User: The target is a VOC domain-containing protein from Mycobacteriales, and the binder is an 80-residue minibinder.

Target sequence: MTTGTMTGLHHVSFTVSDLPRSVAFYGSLGFAHERTIVVADAAGIGGRLRCAFMAAPGVRLELREYGVSGEQRAPEEHDVGSAHIALQVDDIRAWHRRLSAEGVRFLSPPLHSDTAAAMWVFLLDPDGLPVELVEPDTAGAPSGKAQGMDTVRDI

Starting binder sequence: MFEEEFERILRAVGRDSPEARAVIREIVRLIREIAEKGEYSPATLFRVLLLQLRHSDNEADKEEALKAFRDALRERLRRS

In silico complex, binder last:
């Protein structure tokens, strides 16, 4: 018998202002809607809570909509607790083209980082939450840049 | 307004030049215009810019990312 271990990431949770809109948006990113439940006002803020659960390879989302919306507060990049998710994709330029044609809001084209050995781009979800798409450089061909990253120190 | 954000962006770019300052000044103006339309908060836009600059390896790539961000904001205002 082994001791208990962490076996995976179960889900990430976001509060959203409009559940059907966010479900459609994350559906366009490849998340499959599993179910939506309604929870009585357990938080004591009035109105019902709706939760949609969506799944993609290796990650599940819980999207939460409260019947009484709080203020949208956008953390600054340097705020403690600031976070975003990054989704690994196989063809970031094709993803960027398709999502742009669907009206998804990008604030740059896909760009490359030698240090990360990946292409990356940020988009905004319907509530302005940053979501990163990442395409790692071709697998099985580690670059000398990846080895050189061991000599770069973070401050 | 946004003087602190201007300085943070300038430090993140890593090269203080009249050209970089001009691009950052325009970005701040564009962010203000977009925020007045109620589409995004200034904090959201500054956050994404700083994330993109931190994903850039060197000063040249950061300048490219800075200009790409400015151009995306220009395009959005023209089409919205």
């Amino acid at each position: 018998m082994t001791t208990g271990t962490m076996t995976g990431l179960h889900h990430v949770s976001f509060t959203v202002s409009d559940l059907p809109r966010s479900v459609a948006f994350y559906g366009s990113l490849g998340f499959a809607h599993e179910r939506t439940i309604v929870v009585a006002d357990a938080a004591g803020i009035g109105g019902r809570l709706r939760c949609a659960f969506m799944a993609a390879p290796g990650v599940r989302l819980e999207l939460r909509e409260y019947g009484v919306s709080g203020e949208q507060r956008a953390p600054e990049e340097h705020d403690v607790g600031s976070a975003h998710i990054a989704l690994q994709v196989d063809d970031i330029r094709a993803w960027h083209r398709r999502l742009s044609a669907e009206g998804v809001r990008f604030l740059s084209p896909p760009l490359h980082s030698d240090t990360a050995a990946a292409m990356w781009v940020f988009l905004l979800d319907p509530d302005g939450l940053p979501v990163e798409l990442v395409e790692p450089d071709t697998a099985g061909a580690p670059s000398g840049k990846a080895q050189g990253m061991d000599t770069v120190r973070d401050i | 307004m946004f003087e602190e954000e201007f300085e943070r962006i300038l430090r993140a770019v890593g090269r203080d030049s009249p050209e970089a300052r001009a691009v950052i000044r325009e970005i701040v103006r564009l962010i203000r215009e977009i925020a007045e339309k109620g589409e995004y908060s200034p904090a959201t836009l500054f956050r994404v810019l700083l994330l993109q600059l931190r994903h850039s390896d060197n000063e040249a790539d950061k300048e490219e990312a800075l200009k790409a961000f400015r151009d995306a904001l220009r395009e959005r205002l023209r089409r919205s």

Every structure and outcome discussed here comes from a computer model, not from an experiment. In the first round the change is L73Y, on the binder's helix 4, where Leu73 only grazes the target's Leu107. What happens?

Reply: The change is predicted to impair binding, so the starting design remains the best design so far. The model no longer places the binder with confidence, so Tyr73's contacts can't be read. A likely reason is size: Tyr is bulkier than Leu, and more polar, at a spot that had only a light nonpolar contact.

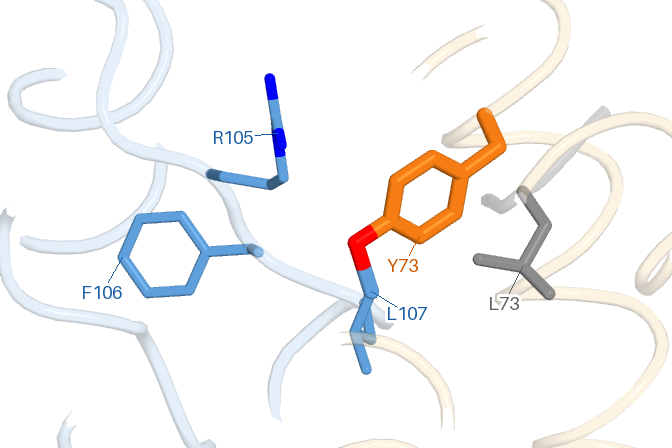
Close-up of L73Y, with the old side chain in gray, the new one in orange and the target's Arg105, Phe106 and Leu107 in blue. Dashes in these pictures mark polar contacts in a single prediction; the description keeps to bonds found in a majority of the models.

User: The next round makes three changes on helix 3: L45W, Q52T and H55I. Leu45 lightly touches the target's Leu107. Gln52 lies against the target's Trp120 and Phe122. His55 contacts those two and Glu132, with a hydrogen bond to Glu132 and another from its own backbone to Trp120. Does the trio help?

Reply: No, together they are predicted to impair binding severely, and the best design so far is unchanged. There is no reliable pose to inspect. One plausible factor is that Ile55 has no polar side-chain group to bond with the target's Glu132, but the round can't say which change did the damage.

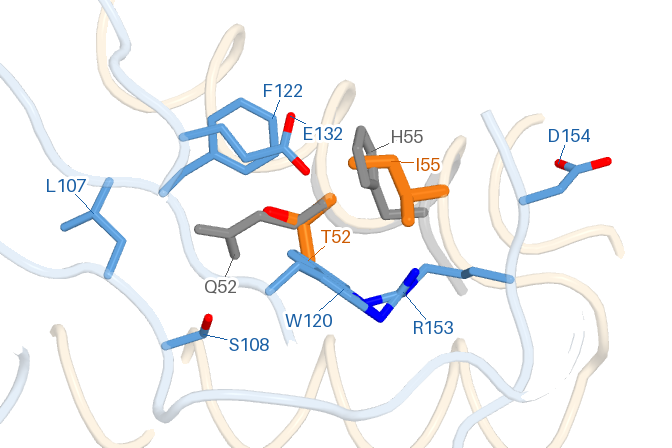
Close-up of H55I and Q52T near the target's Trp120, Phe122 and Glu132.

User: Now Y40F and L51Q. Tyr40, in a loop, rests on the target's Leu124, while Leu51, on helix 3, sits against the target's Phe122 and Pro130. What does the model say?

Reply: The pair is predicted to impair binding by a large margin, and is not kept. Again the model can't settle on a placement. Gln51 would put a polar amide where a greasy side chain met a nonpolar patch, which probably hurts. Y40F only removes a hydroxyl, but it wasn't tested alone.

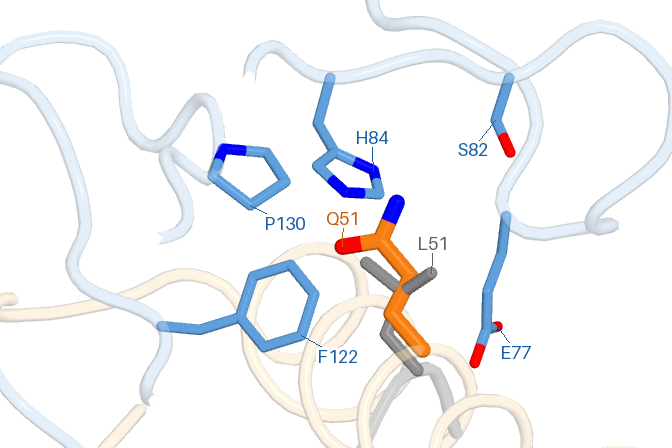
Close-up of L51Q near the target's Phe122 and Pro130.

User: The following round is R47Y alone. Arg47, on helix 3, contacts the target's Pro75, Glu77 and Pro130, and its side chain hydrogen-bonds to Ser82 and to the backbone of Ala83. Can Tyr replace that?

Reply: It is predicted to leave binding about unchanged, so the best design so far still carries Arg47. Tyr47 keeps the contacts with the target's Pro75, Glu77 and Pro130 and adds Glu76, but both hydrogen bonds go. Perhaps the aromatic ring's contacts with the prolines roughly make up for the lost polar ones.

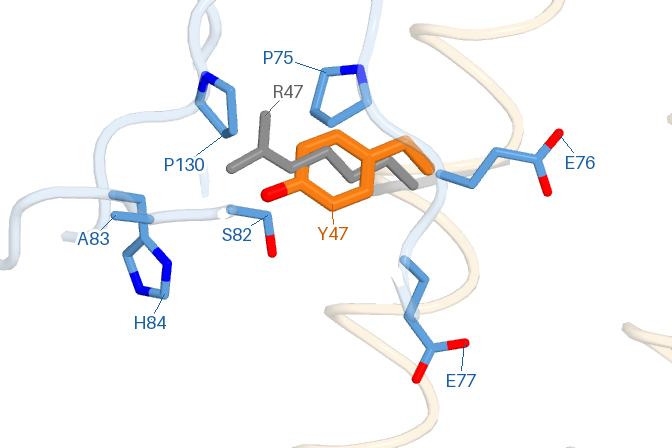
Close-up of R47Y near the target's Pro75, Glu77, Ser82 and Pro130.

User: Next, Q52M by itself. Gln52 still lies against the target's Trp120 and Phe122. Is a nonpolar side chain preferable here?

Reply: Yes, Q52M is predicted to improve binding, and it becomes the best design so far. Met52 is listed against the target's Trp120 but no longer Phe122, so a count of neighbors doesn't explain the gain. The likelier reason is polarity: Met has no amide to strip of water when it is buried against an aromatic ring.

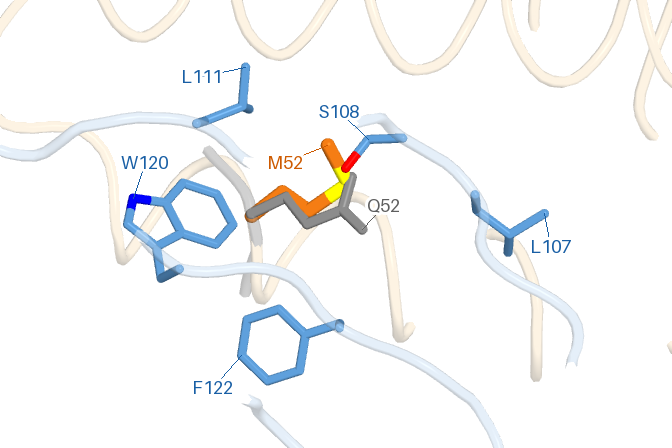
Close-up of Q52M near the target's Trp120 and Phe122.

User: With Met52 in place, the changes are L51A and S56D. Leu51 now touches the target's Glu77, Phe122 and Pro130, and Ser56, in the loop after helix 3, just reaches Trp120. What follows?

Reply: This pair is predicted to impair binding severely, and the Q52M design stays in front. No trustworthy pose comes back. Ala51 is much smaller than Leu and would fill less of the space beside the target's Phe122 and Pro130, which may matter most. Still, S56D adds a charge at the same time, so the blame can't be assigned.

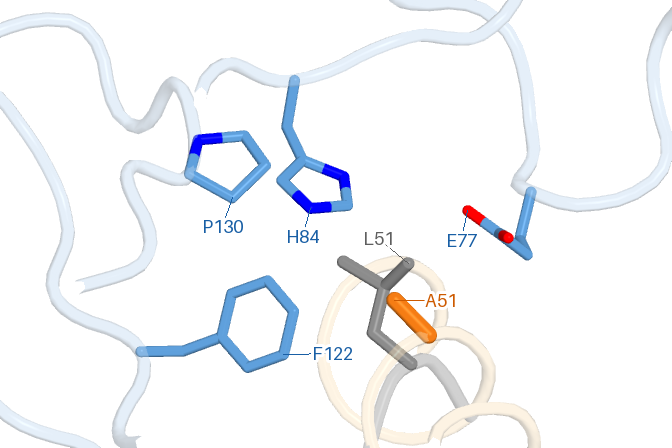
Close-up of L51A near the target's Glu77, Phe122 and Pro130.

User: Now L45H and F69V. In this design Leu45 has no steady contact with the target, while Phe69, on helix 4, packs against the target's Leu107. Does trimming Phe69 cost anything?

Reply: Apparently little: the pair is predicted to leave binding about the same, and neither change is carried forward. Val69 still meets the target's Leu107, and His45 brushes it. Elsewhere, Met52 gains Phe122, while Arg47 loses Pro130 and Ala72 loses Leu107. A smaller nonpolar side chain at 69 seems enough to keep that contact, though L45H could be masking a small effect.

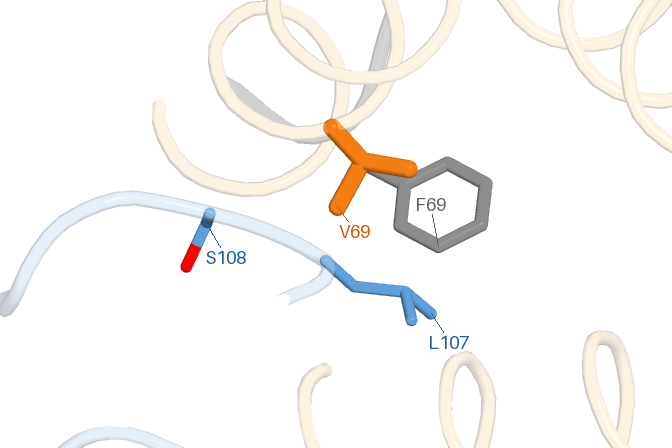
Close-up of F69V near the target's Leu107 and Ser108.

User: Another triple: R47H, H55Q and A68Y. Arg47 contacts the target's Glu77 and Pro130. His55 touches Trp120, Phe122 and Glu132, with a hydrogen bond to Glu132. Ala68, on helix 4, sits against Ser108. How does it fare?

Reply: It is predicted to impair binding severely, so the best design so far doesn't move. The model finds no dependable placement. Tyr68 is a far larger side chain than the Ala that sat close to the target's Ser108, so crowding is a fair suspicion, but all three positions changed at once.

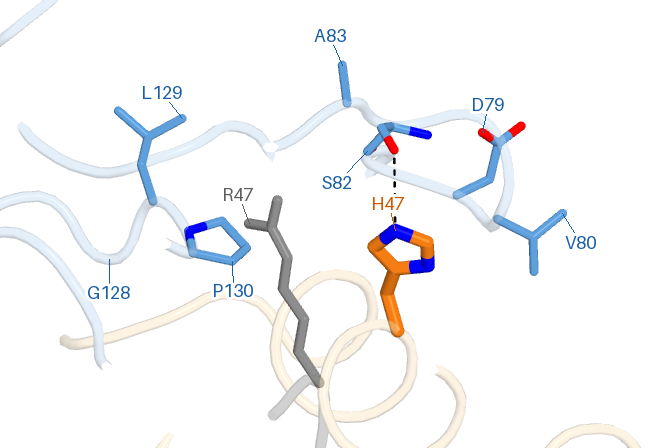
Close-up of R47H near the target's Ser82, Ala83 and Pro130.

User: This round reverses a charge with R8E, on helix 1, and adds one with L45D. Arg8 is only loosely near the target's His78 in the current design, and Leu45 has no steady contact. Could Asp45 find a partner?

Reply: It does, forming a salt bridge with the target's Arg105, yet the pair is predicted to impair binding and is dropped. Glu8 has no steady contact. Tyr40 and Val48 both lose the target's Leu124, while Met52 gains Phe122. The new salt bridge may simply not repay those losses, and a negative charge at 8 may also suit this acidic edge of the target poorly.

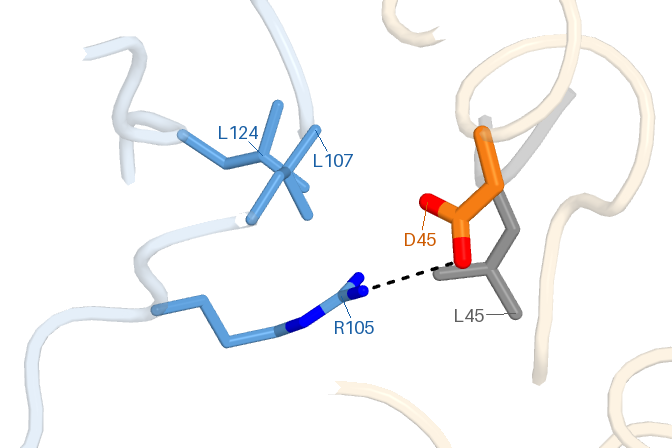
Close-up of L45D near the target's Arg105, Leu107 and Leu124.

User: Then a single change, V48T. Val48, on helix 3, packs against the target's Leu107, Phe122 and Leu124. Does a hydroxyl spoil that?

Reply: Not noticeably. V48T is predicted to leave binding about unchanged, so Val48 stays for now. Thr48 keeps all three contacts, and Met52 picks up the target's Leu107 and Phe122. Thr and Val are close in size, which probably explains why the swap is tolerated.

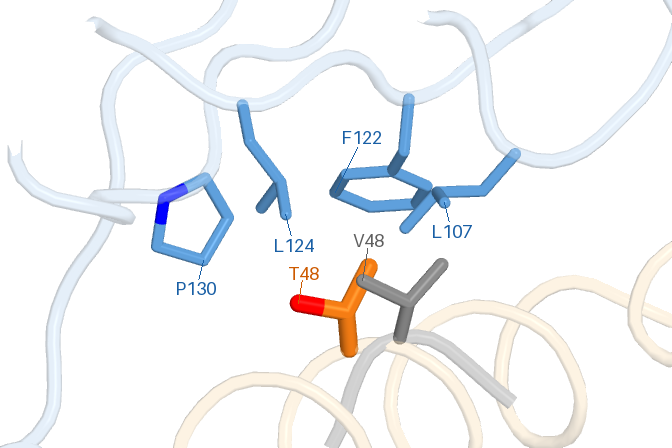
Close-up of V48T near the target's Leu107, Phe122 and Leu124.

User: Back to position 51, this time with L51H alone. Leu51 is against the target's Glu77, Phe122 and Pro130. Would an aromatic but polar ring do?

Reply: No, L51H is predicted to impair binding severely, and it is not kept. The pose is again unreliable. With nothing else altered, the fault lies with this substitution. The likely reason is that His is more polar than Leu, in a place lined by the target's Phe122 and Pro130.

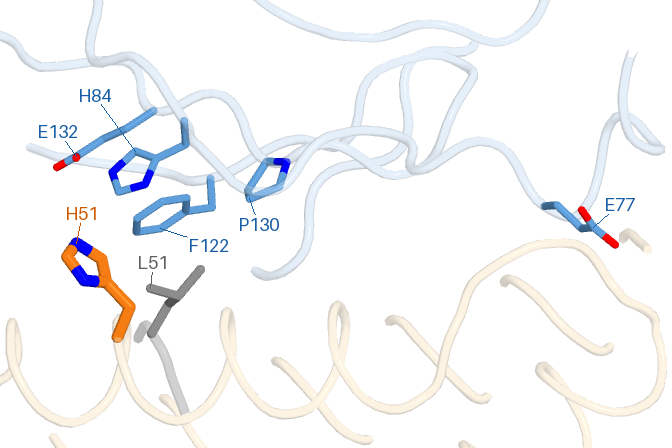
Close-up of L51H near the target's Glu77, Phe122 and Pro130.

User: Three helix 3 changes come next: T44N, V48T and H55K. Thr44 touches the target's Leu124. Val48 packs on Leu107, Phe122 and Leu124. His55 meets Trp120, Phe122 and Glu132, including a hydrogen bond to Glu132. What does the combination do?

Reply: It is predicted to improve binding, and all three changes are carried forward. Lys55 keeps the target's Trp120 and forms a salt bridge with Glu132. Asn44 now touches Ala74 and Gly128, and Thr48 trades Leu124 for Pro130. Tyr40 also gains a hydrogen bond to Arg105 and contact with Asp127, and Leu51 reaches His84. Opposite charges at Lys55 and Glu132 are a sensible partial reason. V48T was neutral by itself, but T44N and H55K aren't separated.

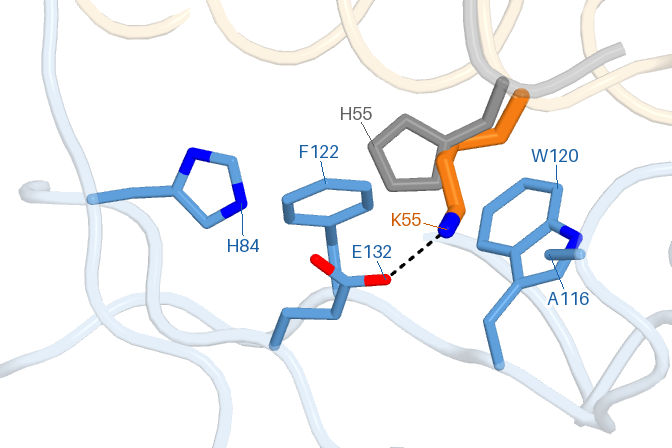
Close-up of H55K near the target's Trp120, Phe122 and Glu132.

User: On that new design, try L51F and D57E. Leu51 packs on the target's His84, Phe122 and Pro130. Asp57, in the loop after helix 3, hydrogen-bonds to Ser113, Thr115 and the backbone of Asp114, despite sitting near Asp114's like charge. Both changes look conservative, so are they safe?

Reply: They are not: the pair is predicted to impair binding severely, and the best design so far stands. The binder lands in a different pose, where neither Phe51 nor Glu57 has a steady contact with the target. Glu is longer than Asp and Phe bulkier than Leu, so either may fit badly, but the round can't tell them apart.

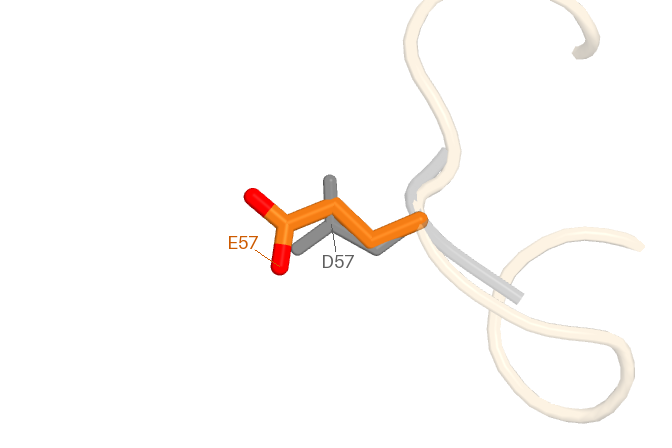
Close-up of D57E, with the old binder laid onto the new pose and no target residue near enough to be drawn.

User: What about two positions at the margin, S41T and A65K? Ser41, in a loop, is lightly in touch with the target's Gln72, and Ala65, on helix 4, with Leu111.

Reply: The pair is predicted to impair binding severely despite those slight starting contacts, and it is rejected. No confident placement results. Lys65 would bring a long, charged side chain up to the target's nonpolar Leu111, a plausible cause. S41T is a milder change, but it wasn't isolated.

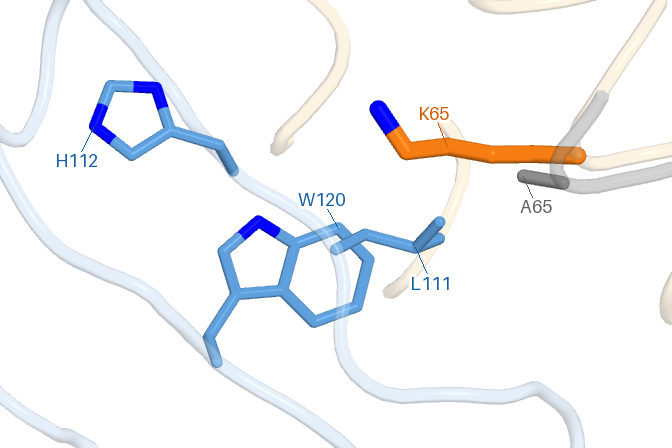
Close-up of A65K near the target's Leu111, His112 and Trp120.

User: Now D57Y with A72Q. Asp57 still has its hydrogen bonds to the target's Ser113, Thr115 and the backbone of Asp114. Ala72, on helix 4, packs on Leu107. Can new contacts make up for changing Asp57?

Reply: The pair is predicted to impair binding severely, so neither is kept. Gln72 does touch the target's Leu111 and His112 and hydrogen-bonds to His112's backbone, but the pose shifts and Tyr57 touches nothing steadily. Tyr40 also loses Arg105 and Asp127. Tyr lacks the compact, charged group that Asp57 offers the target's polar loop, which may be why that contact fails, though A72Q changed too.

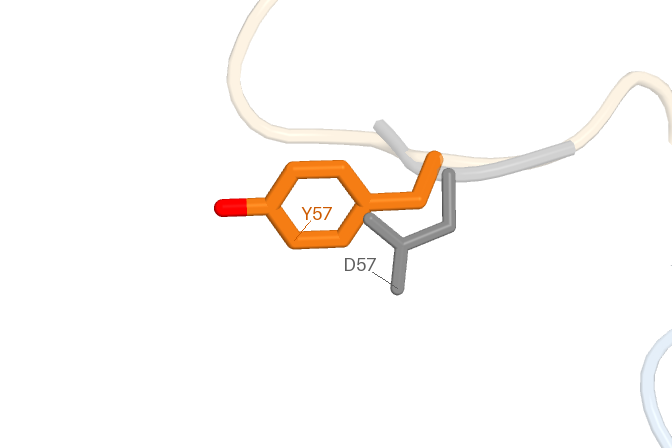
Close-up of D57Y, with the old binder laid onto the new pose and no target residue near enough to be drawn.

User: Next come L50A and R76M. Leu50, on helix 3, rests against the target's Glu77. Arg76, on helix 4, lies against the target's Arg105, with two like charges close together. Which way does this go?

Reply: It is predicted to improve binding by a large margin, and both changes join the best design so far. Ala50 still touches the target's Glu77, and Met76 still packs on Arg105. The probable reason is relief of charge repulsion, since Met keeps the contact without the positive charge. L50A came along, however, so its share is unknown.

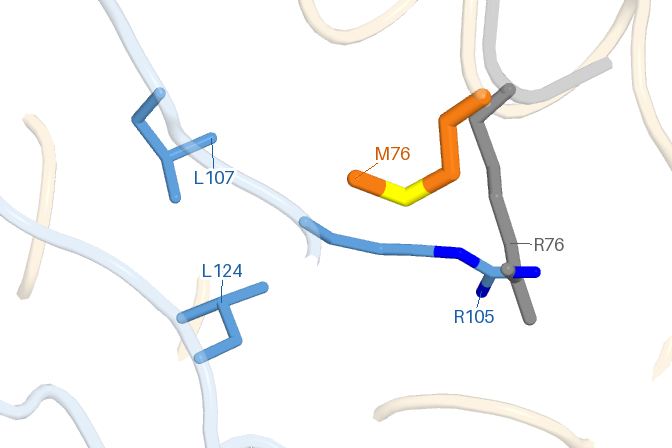
Close-up of R76M near the target's Arg105, Leu107 and Leu124.

User: From there, E36R, N44S and E64K. Glu36, on helix 2, has no steady contact. Asn44 touches the target's Ala74 and Gly128, and Glu64, on helix 4, touches Leu111. Is there more to gain?

Reply: Not from these: binding is predicted to stay about the same, and the best design so far keeps its residues. Ser44 loses the target's Ala74 but hydrogen-bonds to Gly128's backbone. Lys64 only skims Leu111, and Arg36 touches nothing steadily. Thr48 gains Leu124 and Lys55 gains Phe122. Small gains and losses may be canceling out.

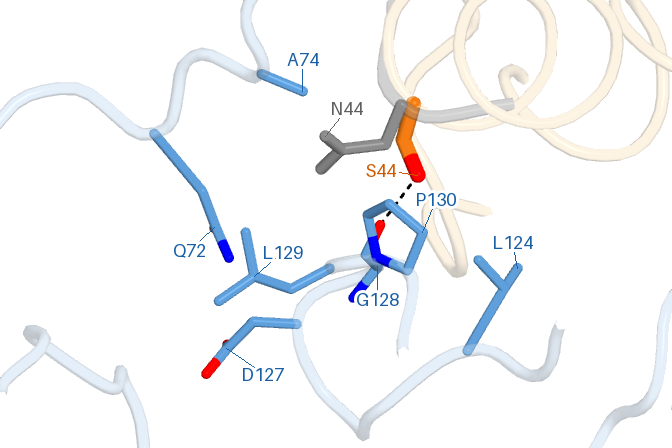
Close-up of N44S near the target's Ala74 and Gly128.

User: Another set: A43G, L51M and N58G. Ala43, on helix 3, packs on the target's Ala74. Leu51 contacts Glu77, His84, Phe122 and Pro130. Asn58, in a loop, has no steady contact. Does position 51 accept Met?

Reply: It seems to, because the set is predicted to leave binding about unchanged, though it isn't adopted. Met51 keeps the target's His84, Phe122 and Pro130 and loses only Glu77. Gly43 barely reaches Ala74 and Pro75, Gly58 stays clear, and Lys55 gains Phe122 and a closer contact with Glu132. Met is nonpolar and of similar size to Leu, which likely helps.

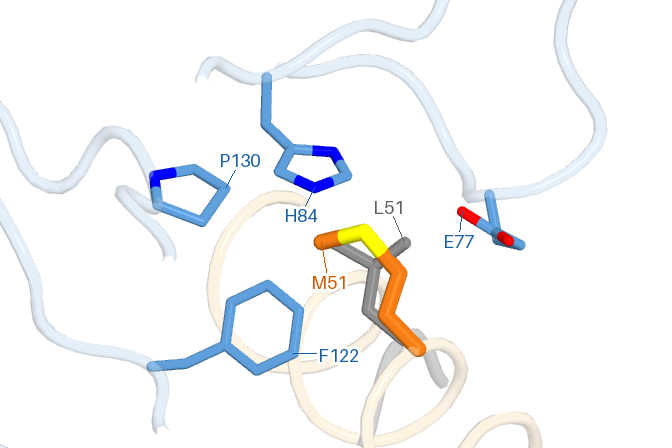
Close-up of L51M near the target's Glu77, His84, Phe122 and Pro130.

User: And A68I on its own? Ala68, on helix 4, sits against the target's Ser108, so a larger nonpolar side chain might reach further.

Reply: It does reach further, touching the target's Leu111 as well as Ser108, yet it is predicted to impair binding severely and is not kept. Asn44 loses Ala74 and Glu64 loses Leu111, while Lys55 gains Phe122. These shifts don't fully explain so large a drop. Ile may be too bulky for this close approach.

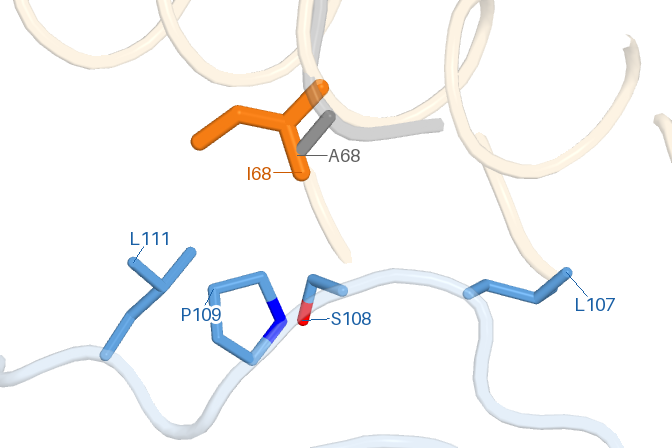
Close-up of A68I near the target's Ser108 and Leu111.

User: Which design comes out best overall, and what does it carry?

Reply: The best is the one with Q52M, T44N, V48T, H55K, L50A and R76M, predicted to bind far better than the start.

Final binder sequence: MFEEEFERILRAVGRDSPEARAVIREIVRLIREIAEKGEYSPANLFRTLALMLRKSDNEADKEEALKAFRDALREMLRRS

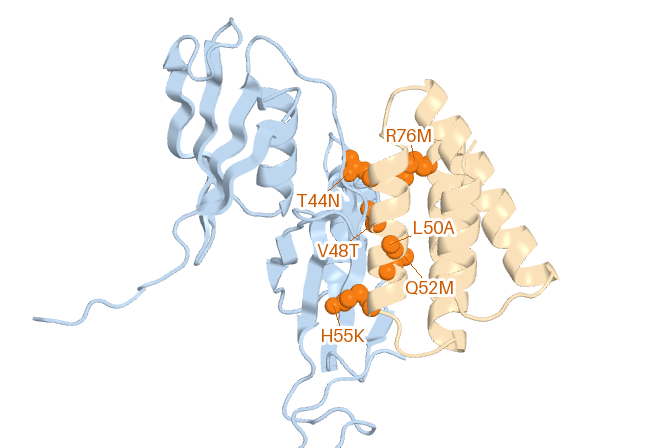
The whole final complex, with the target in pale blue, the binder in pale orange and the side chains that differ from the start as orange spheres.

User: So what does this target want from a binder?

Reply: The predictions favor a helix 3 with a nonpolar face and charged or polar groups around it. At the center, position 51 wants a mid-sized nonpolar side chain against the target's Phe122 and Pro130. Leu serves best, Met is tolerated, and His fails even alone. Gln, Ala and Phe also appeared only in failing designs, though always with a second change. Position 52 favors Met over Gln beside the target's Trp120, while 48 accepts Val or Thr.

Around that center, charge should match. Lys55 pairs with the target's Glu132 and Arg54 with Glu77, though Arg54 was never varied. Arg47 bridges the target's prolines and Ser82, but Tyr does about as well. Asp57 is worth keeping for its hydrogen bonds to the target's Ser113 and Thr115: both designs that replaced it lost their pose, though each carried another change.

Helix 4 needs restraint. Ala68 should stay small next to the target's Ser108, since Ile alone was costly. Position 69 needs only a nonpolar contact with the target's Leu107, from Phe or probably Val. At 76, near the target's Arg105, an uncharged side chain such as Met looks better than Arg, though that evidence is shared with L50A.

What to avoid, then, is polar groups at 51, bulk at 68 and positive charge beside the target's Arg105. A new contact is also no guarantee: Asp45 gained a salt bridge and Ile68 an extra neighbor, and both designs were still predicted to bind worse.